# Editing a nanobody against a bacterial ferredoxin-type protein

The target was a bacterial 2Fe-2S ferredoxin-type domain-containing protein.

Target sequence: MGGTNPYIQKAEVELPTKAYRVTFIFPDKSEREVIVQPDRIPYGHTGLPGSILDIAMGNGVELEHVCGGVCACSTCHVMVKKGLETCNEGTDDEFDQLDEAPVTTLQSRLGCQCVPNGSADVVVEIPAVNKNLVKEGH

Starting nanobody, numbered sequentially along the chain: QVQLQESGGGLVQAGGSLRLSCAASGYPKSILTMGWYRQAPGKEREFVAAIRRGKRRGYADSVKGRFTISRDNAKNTVYLQMNSLKPEDTAVYYCAAKTRKKRSQLYWGQGTQVTVSS

In silico complex, binder last:
């Protein structure tokens, strides 16, 4: 199962039951919309099923994930500009990884761990600094 | 429930300074992160700065080097020192907080107006 890590706390998720929209905003301010279909989840094996990373990878949206989407780095950091309240609660392990990012906001999540429940559309911003952030060593 | 009250906004000439304050009440010890967002007329609300208890401060690129966020845990208050203000900084500034227990829910203040004249 994508997005799992046996050395950290397991995330609690509620998967969507209806289609909803995720809009990705890129560092150049361009946008890409994806309609998430519940019966297509998981789109792949990267990130938790139905996570922002799973959705991105399944729909041709570039999102860094140096650790492979298992909550072991901060390169899949995103900001959930709208719809954050529909997302699962983040774990302490997720927030510990977010501390490694140079800039986080109150809307920051790891894309591999952030699973919207589909009750509202979601807008996700990909910060420019992700492409410059590779955690040295482990 | 957490309640946030901003103060310190006002009118200032370009190049001037202002200090915003945001006092938290209603279970303030549960607050994980406090920060500031701003919204200019006709624009989306945008991130300005955030501070976690005992953790790094974070800033939007547009304010780095000019704004400083700080936190007084004894008073449950966060501050935003804004120096070298520009007309582009004109906006309503909102205090925001998240708690450890409800990390997907943000609490917002009512906002305080900052106007920077040229």
């Amino acid at each position: 199962m994508g997005g799992t890590n046996p050395y950290i706390q397991k995330a609690e998720v509620e998967l969507p039951t209806k289609a909803y929209r995720v809009t990705f905003i890129f560092p150049d301010k361009s946008e890409r919309e994806v309609i998430v279909q519940p019966d297509r989840i998981p789109y792949g094996h990267t990130g938790l099923p139905g996570s922002i990373l799973d959705i991105a990878m399944g729909n041709g949206v570039e999102l860094e994930h140096v650790c492979g989407g298992v909550c072991a780095c901060s390169t899949c950091h995103v900001m959930v500009k709208k719809g954050l309240e529909t997302c699962n609660e983040g774990t302490d392990d997720e927030f510990d990884q977010l501390d490694e990012a140079p800039v986080t906001t109150l809307q920051s999540r790891l894309g591999c761990q952030c699973v919207p429940n589909g009750s509202a559309d979601v807008v996700v911003e990909i910060p420019a600094v992700n492409k410059n952030l590779v955690k040295e060593g482990h | 429930q957490v309640q946030l009250q901003e103060s310190g906004g006002g009118l200032v000439q370009a190049g001037g300074s202002l200090r915003l304050s945001c006092a938290a009440s209603g279970y303030p010890k549960s607050i994980l992160t406090m920060g500031w967002y701003r919204q200019a007329p006709g624009k989306e609300r945008e991130f300005v700065a955030a501070i976690r208890r005992g953790k790094r401060r974070g800033y939007a690129d547009s304010v780095k080097g000019r704004f400083t966020i700080s936190r007084d845990n004894a008073k449950n208050t966060v501050y935003l020192q804004m120096n070298s203000l520009k007309p582009e900084d004109t906006a309503v500034y909102y205090c925001a907080a998240k708690t450890r227990k409800k990390r997907s829910q943000l609490y917002w203040g009512q906002g305080t107006q900052v106007t920077v004249s040229s």

All structures and binding effects described here were computed rather than measured.

## Round 1

When Y59→F and L106→F were introduced into the binder, the predicted complex was far weaker. Binder Y59 had only grazed target V103, while binder L106, in CDR3, had rested against target L84, L106 and Q107. The variant could not be docked reliably, so neither edit could be singled out.

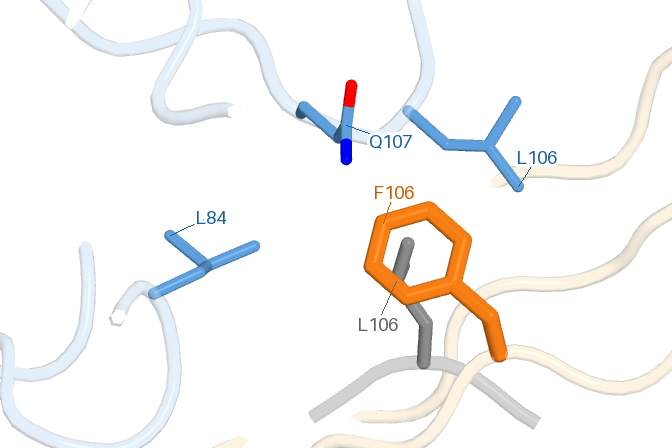
Binder L106→F near target L84, L106 and Q107, with the old side chain gray, the new one orange and target residues blue. The close-ups each come from a single predicted structure, whose polar contacts are dashed; only those that persist from model to model count as bonds in the text.

## Round 2

The variant carrying T33→M and K101→G was predicted to bind more strongly than the starting design, and became the running best. In CDR1, M33 lay against target L106 as threonine had. In CDR3, a lysine that scarcely reached target E89 gave way to a glycine whose backbone hydrogen-bonded to it.

Methionine suits a hydrophobic neighbor, and glycine may have let the loop settle closer. However, the whole binder shifted, with its R103 gaining a salt bridge to target E14 and its K55 losing one to D99, so the credit was hard to assign.

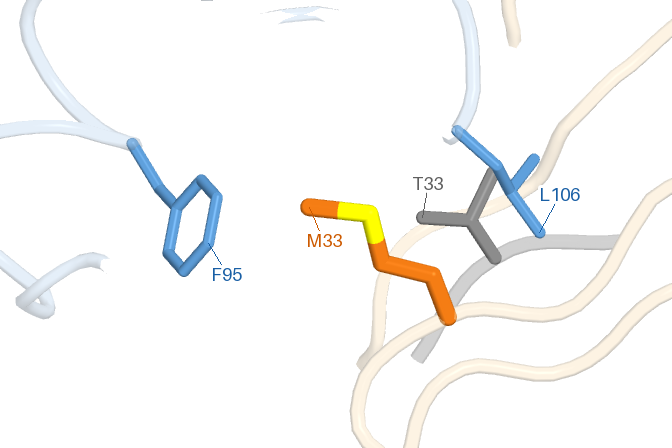
Binder T33→M beside target F95 and L106.

## Round 3

The R100→S and R103→Q edits seemed to hurt predicted binding greatly. Binder position 100 had only a marginal contact with target E89, before and after. At binder position 103, the salt bridge to target E14 became a neutral hydrogen bond. Removing two positive charges near an acidic surface plausibly cost attraction.

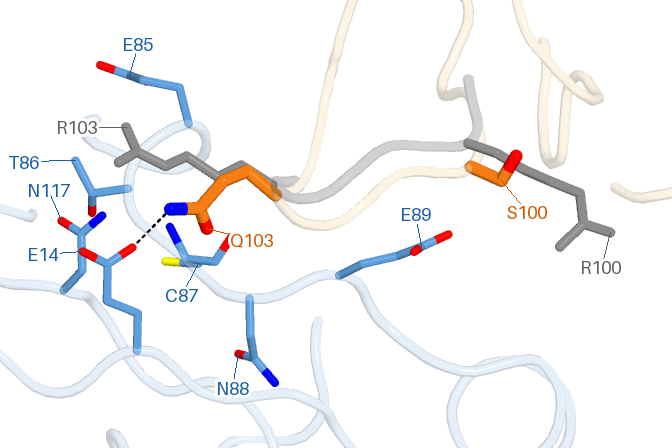
Binder R100→S and R103→Q near target E14, E85 and E89.

## Round 4

With R100→H and G101→H, predicted target engagement fell far below that of the running best. Binder H100 brushed target E89 and D92, and H101 kept the backbone hydrogen bond to E89. These nearly unchanged contacts did not explain so large a loss.

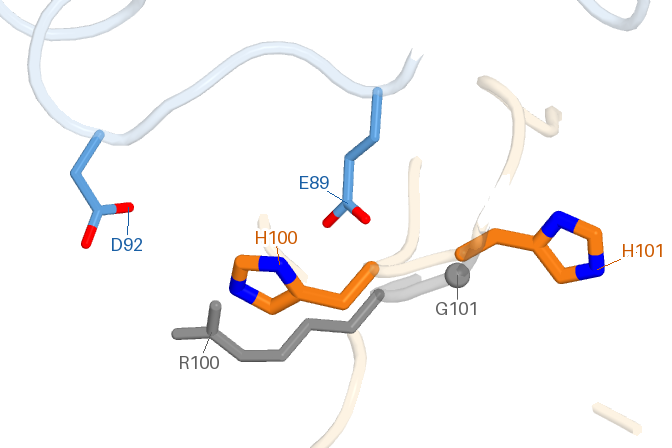
Binder R100→H and G101→H beside target E89 and D92.

## Round 5

The expected effect of G35→W and Q105→R on affinity was strongly detrimental. Binder G35 had lain at the edge of contact with target L106, as had binder Q105 with target E85. The variant yielded no trustworthy binding orientation. Tryptophan may have been too bulky for a space shaped around glycine, though it was not tested alone.

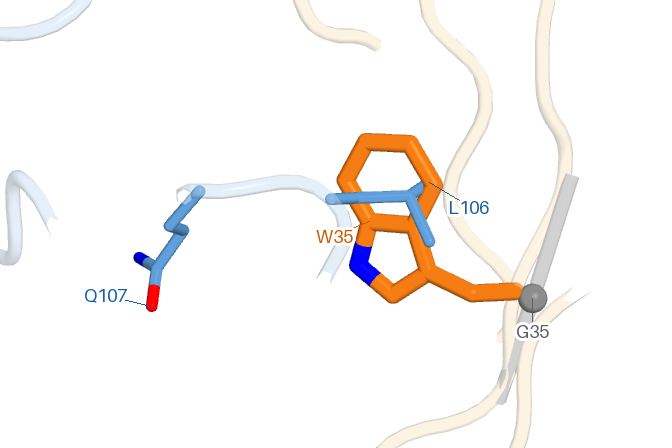
Binder G35→W near target L106 and Q107, with the variant laid onto the earlier design's pose.

## Round 6

With L32→R, predicted binding weakened sharply. The CDR1 leucine had made no consistent target contact, whereas arginine formed salt bridges with target E89 and D92 and leaned on F95. The new contacts looked favorable and did not account for the result. One possibility was that drawing a charge out of water cost more than the bridges returned.

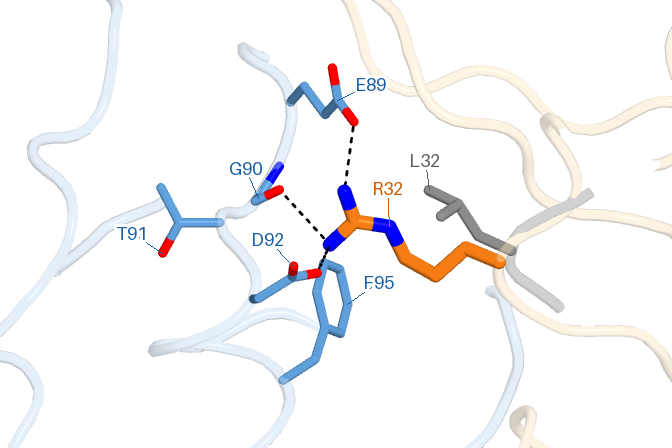
Binder L32→R near target E89, D92 and F95.

## Round 7

When R52→E and K98→I were introduced, the modelled complex was weaker. Binder R52, in CDR2, had formed a salt bridge with target D99, but glutamate found no steady partner. Binder K98 had hydrogen-bonded to the backbone of target L106, while isoleucine only skimmed target L84 and L106. The bridge from binder R103 to target E14 also disappeared. Charge reversal beside an aspartate and the loss of a hydrogen-bond donor could both have contributed.

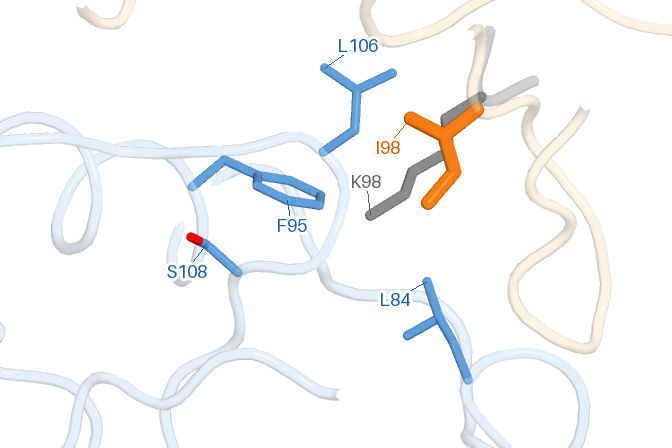
Binder K98→I near target L84, F95, L106 and S108.

## Round 8

The R56→K and R103→K variant was predicted to bind about as strongly as the running best, and was not kept. Binder K103 preserved the salt bridge to target E14. Binder K56 retained arginine's hydrogen bond to the target backbone at D99 but not at A101, and binder R53 gained a bridge to target D92. Taken with round 3, this suggested that positive charge mattered more at position 103 than arginine's shape.

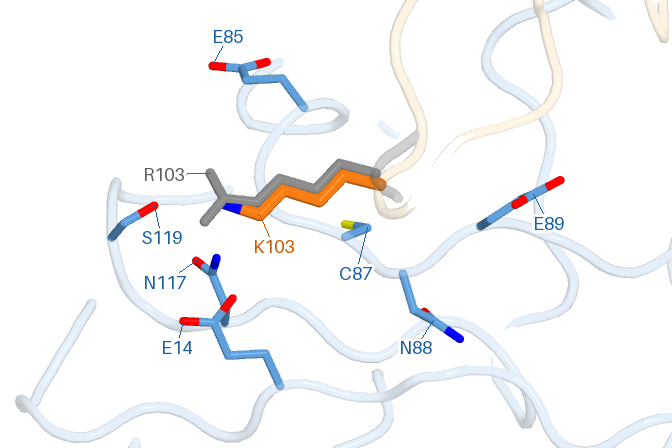
Binder R103→K near target E14, E85 and E89.

## Round 9

The G58→S edit seemed to help predicted binding, and it joined the running best. The CDR2 glycine had lacked a stable contact, whereas serine sat against target T104 and hydrogen-bonded to its backbone. Binder F47, in the framework, also came to rest on target V103. A small hydroxyl-bearing side chain apparently could reach this target loop without crowding it.

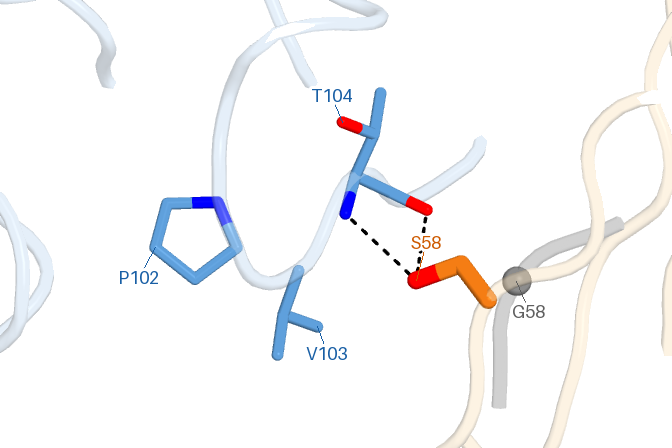
Binder G58→S beside target P102, V103 and T104.

## Round 10

With L32→R and K98→R, computed target engagement was reduced relative to the running best. Binder L32 by now lay against target F95, and arginine kept that contact while adding salt bridges to D92, D96 and D99. Binder R98 retained the hydrogen bond to the backbone of target L106 but packed against F95 instead of that leucine.

The binder shifted, and its R52 lost contact with target F95 and its bridge to D96. The new arginines may have competed for a helix that R52 already served.

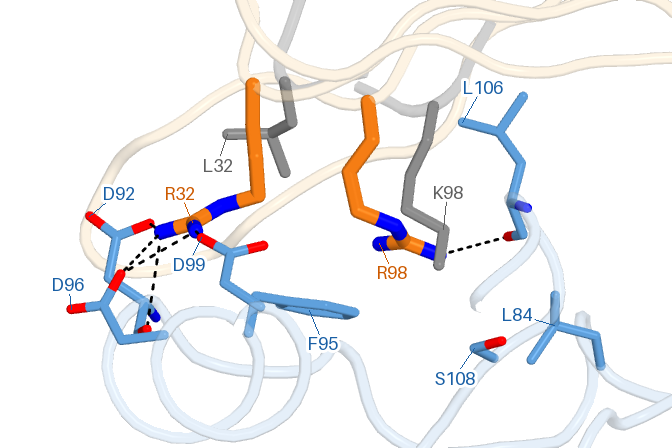
Binder L32→R and K98→R near target D92, F95, D96, D99 and L106.

## Round 11

The predicted effect of R100→Y and S104→Y on affinity was beneficial, and both edits were carried forward. Binder R100, which in the running best bridged to target E89 and D92, became a tyrosine that lay against E89 and hydrogen-bonded to D92. Binder K98 gained a salt bridge to E89 while losing its bond to the target L106 backbone.

Binder S104 had touched target L84 and hydrogen-bonded to R109 and the backbones of C87 and N88. Tyrosine kept the C87 bond, packed against L84, F95 and R109, and reached the backbone of target L106. Its ring probably filled space that serine left empty, while its hydroxyl still found a polar partner.

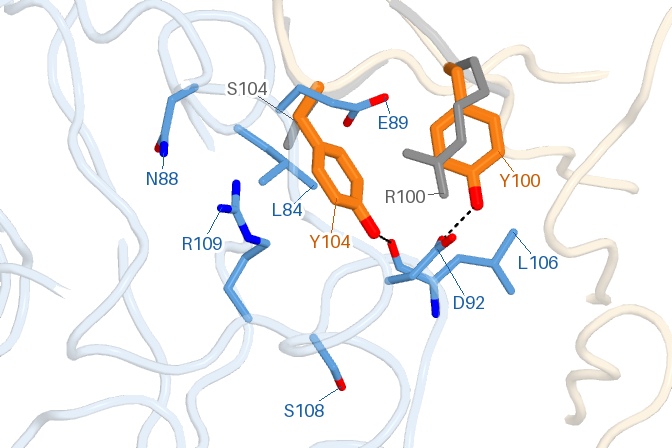
Binder R100→Y and S104→Y among target L84, E89, D92, L106 and R109.

## Round 12

With K98→R and Y104→S, predicted binding weakened. Binder S104 regained the bond to the target N88 backbone but lost the ring's packing against F95 and R109. Binder R98 kept the bridge to target E89, contacted F95 and bonded to the backbones of target L106 and S108, although it approached the like-charged R109. These additions apparently did not make up for the missing ring.

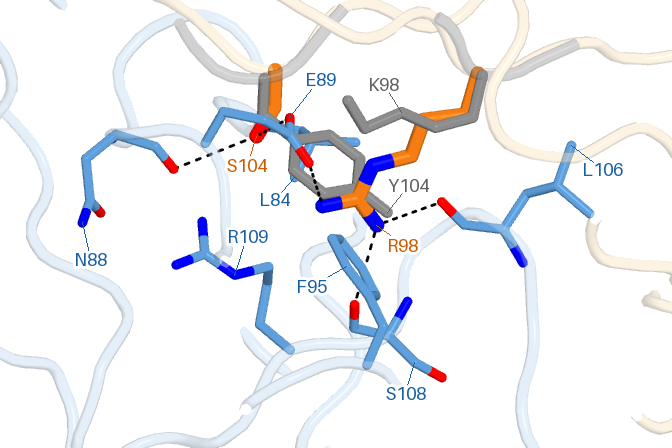
Binder K98→R and Y104→S near target L84, E89, F95, L106 and R109.

## Round 13

When Y104→S was introduced alone, the predicted complex was far weaker. Serine restored its earlier hydrogen bonds but gave up packing against target F95 and R109. Binder M33 also lost contact with F95, and binder K98 lost its bridge to E89.

This reversal isolated Y104 as a major contributor in the running best. It also suggested that R98 had partly cushioned the loss in round 12.

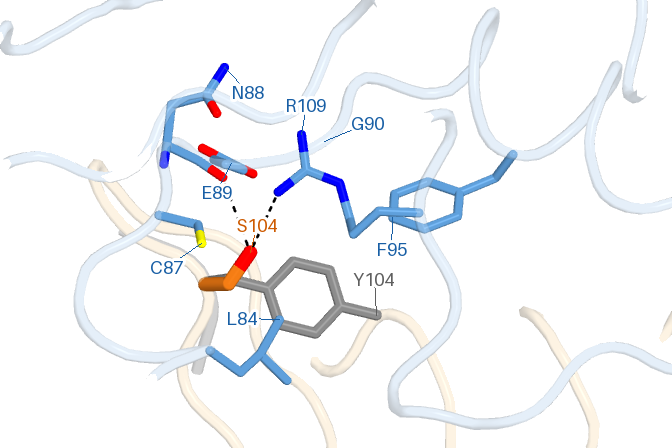
Binder Y104→S near target L84, C87, N88, F95 and R109.

## Round 14

The binder's L106→V variant was predicted to bind about as well as the running best, and was not adopted. Valine packed against target L106 just as leucine had, so a smaller aliphatic side chain appeared sufficient at this position.

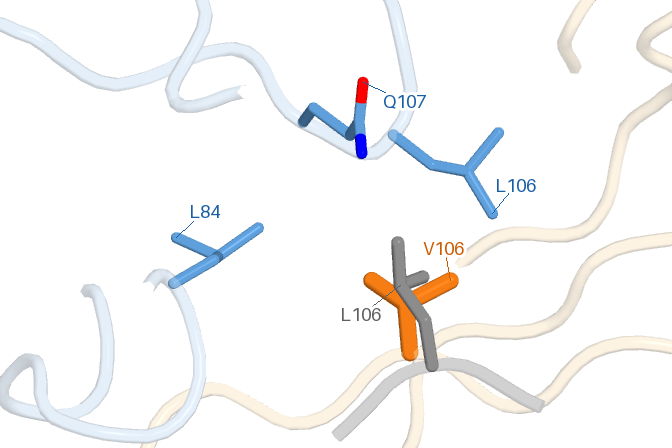
Binder L106→V near target L84, L106 and Q107.

## Round 15

The L32→R and K98→R edits, now made alongside the two tyrosines, seemed to hurt predicted binding severely. Binder R32 kept leucine's contact with target F95 and added a bridge to D92. Binder R98 gave up the E89 bridge for contacts with target F95, L106 and S108, again close to R109. Binder R56 lost its bonds to the target backbone at A101 and P102. Repulsion and these lost bonds may have added to the cost of R32 seen in round 6.

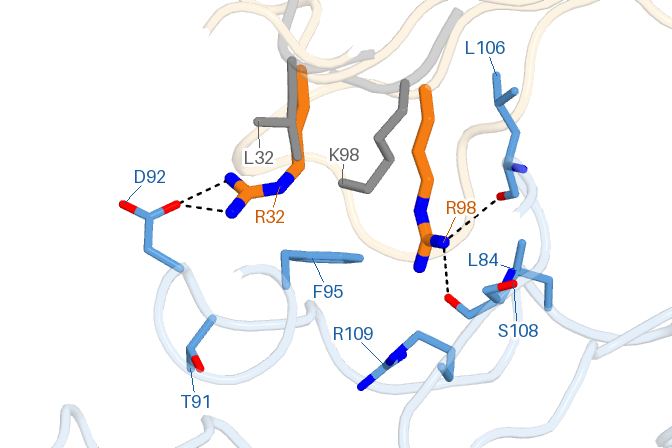
Binder L32→R and K98→R near target D92, F95, L106 and R109.

## What the target wants from a binder

The best design came from round 11 and carried T33→M, G58→S, R100→Y, K101→G and S104→Y. It was predicted to bind far better than the starting nanobody, with a confidently modelled interface.

Final sequence: QVQLQESGGGLVQAGGSLRLSCAASGYPKSILMMGWYRQAPGKEREFVAAIRRGKRRSYADSVKGRFTISRDNAKNTVYLQMNSLKPEDTAVYYCAAKTYGKRYQLYWGQGTQVTVSS

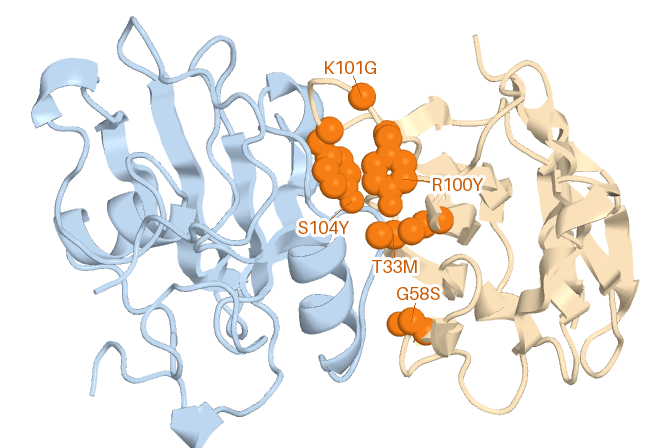
The final complex, with the target pale blue, the binder pale orange and side chains that differ from the start as orange spheres.

The predictions favored hydrophobic and aromatic side chains over the target's L84, F95 and L106. Binder Y104 had the clearest support, joined by L32, M33 and either leucine or valine at 106. Framework Y37 and F47 extended this coverage along the target's V103–Q107 loop.

Around that center, the predictions favored positive charges at particular binder positions: R52 facing target D96 and D99, K98 facing E89, and arginine or lysine at 103 facing E14. Hydrogen bonds completed the interface, from binder S58 and R56 to the target backbone, from Y100 to target D92, and from the G101 backbone to target E89.

The clearest choices to avoid in the binder were serine at 104 and arginine at 32, which lowered predicted binding in every variant tested despite forming salt bridges. Glutamate at 52, glutamine at 103, histidines at 100 and 101, tryptophan at 35 and phenylalanine at 106 were also suspect, although each appeared only alongside another edit.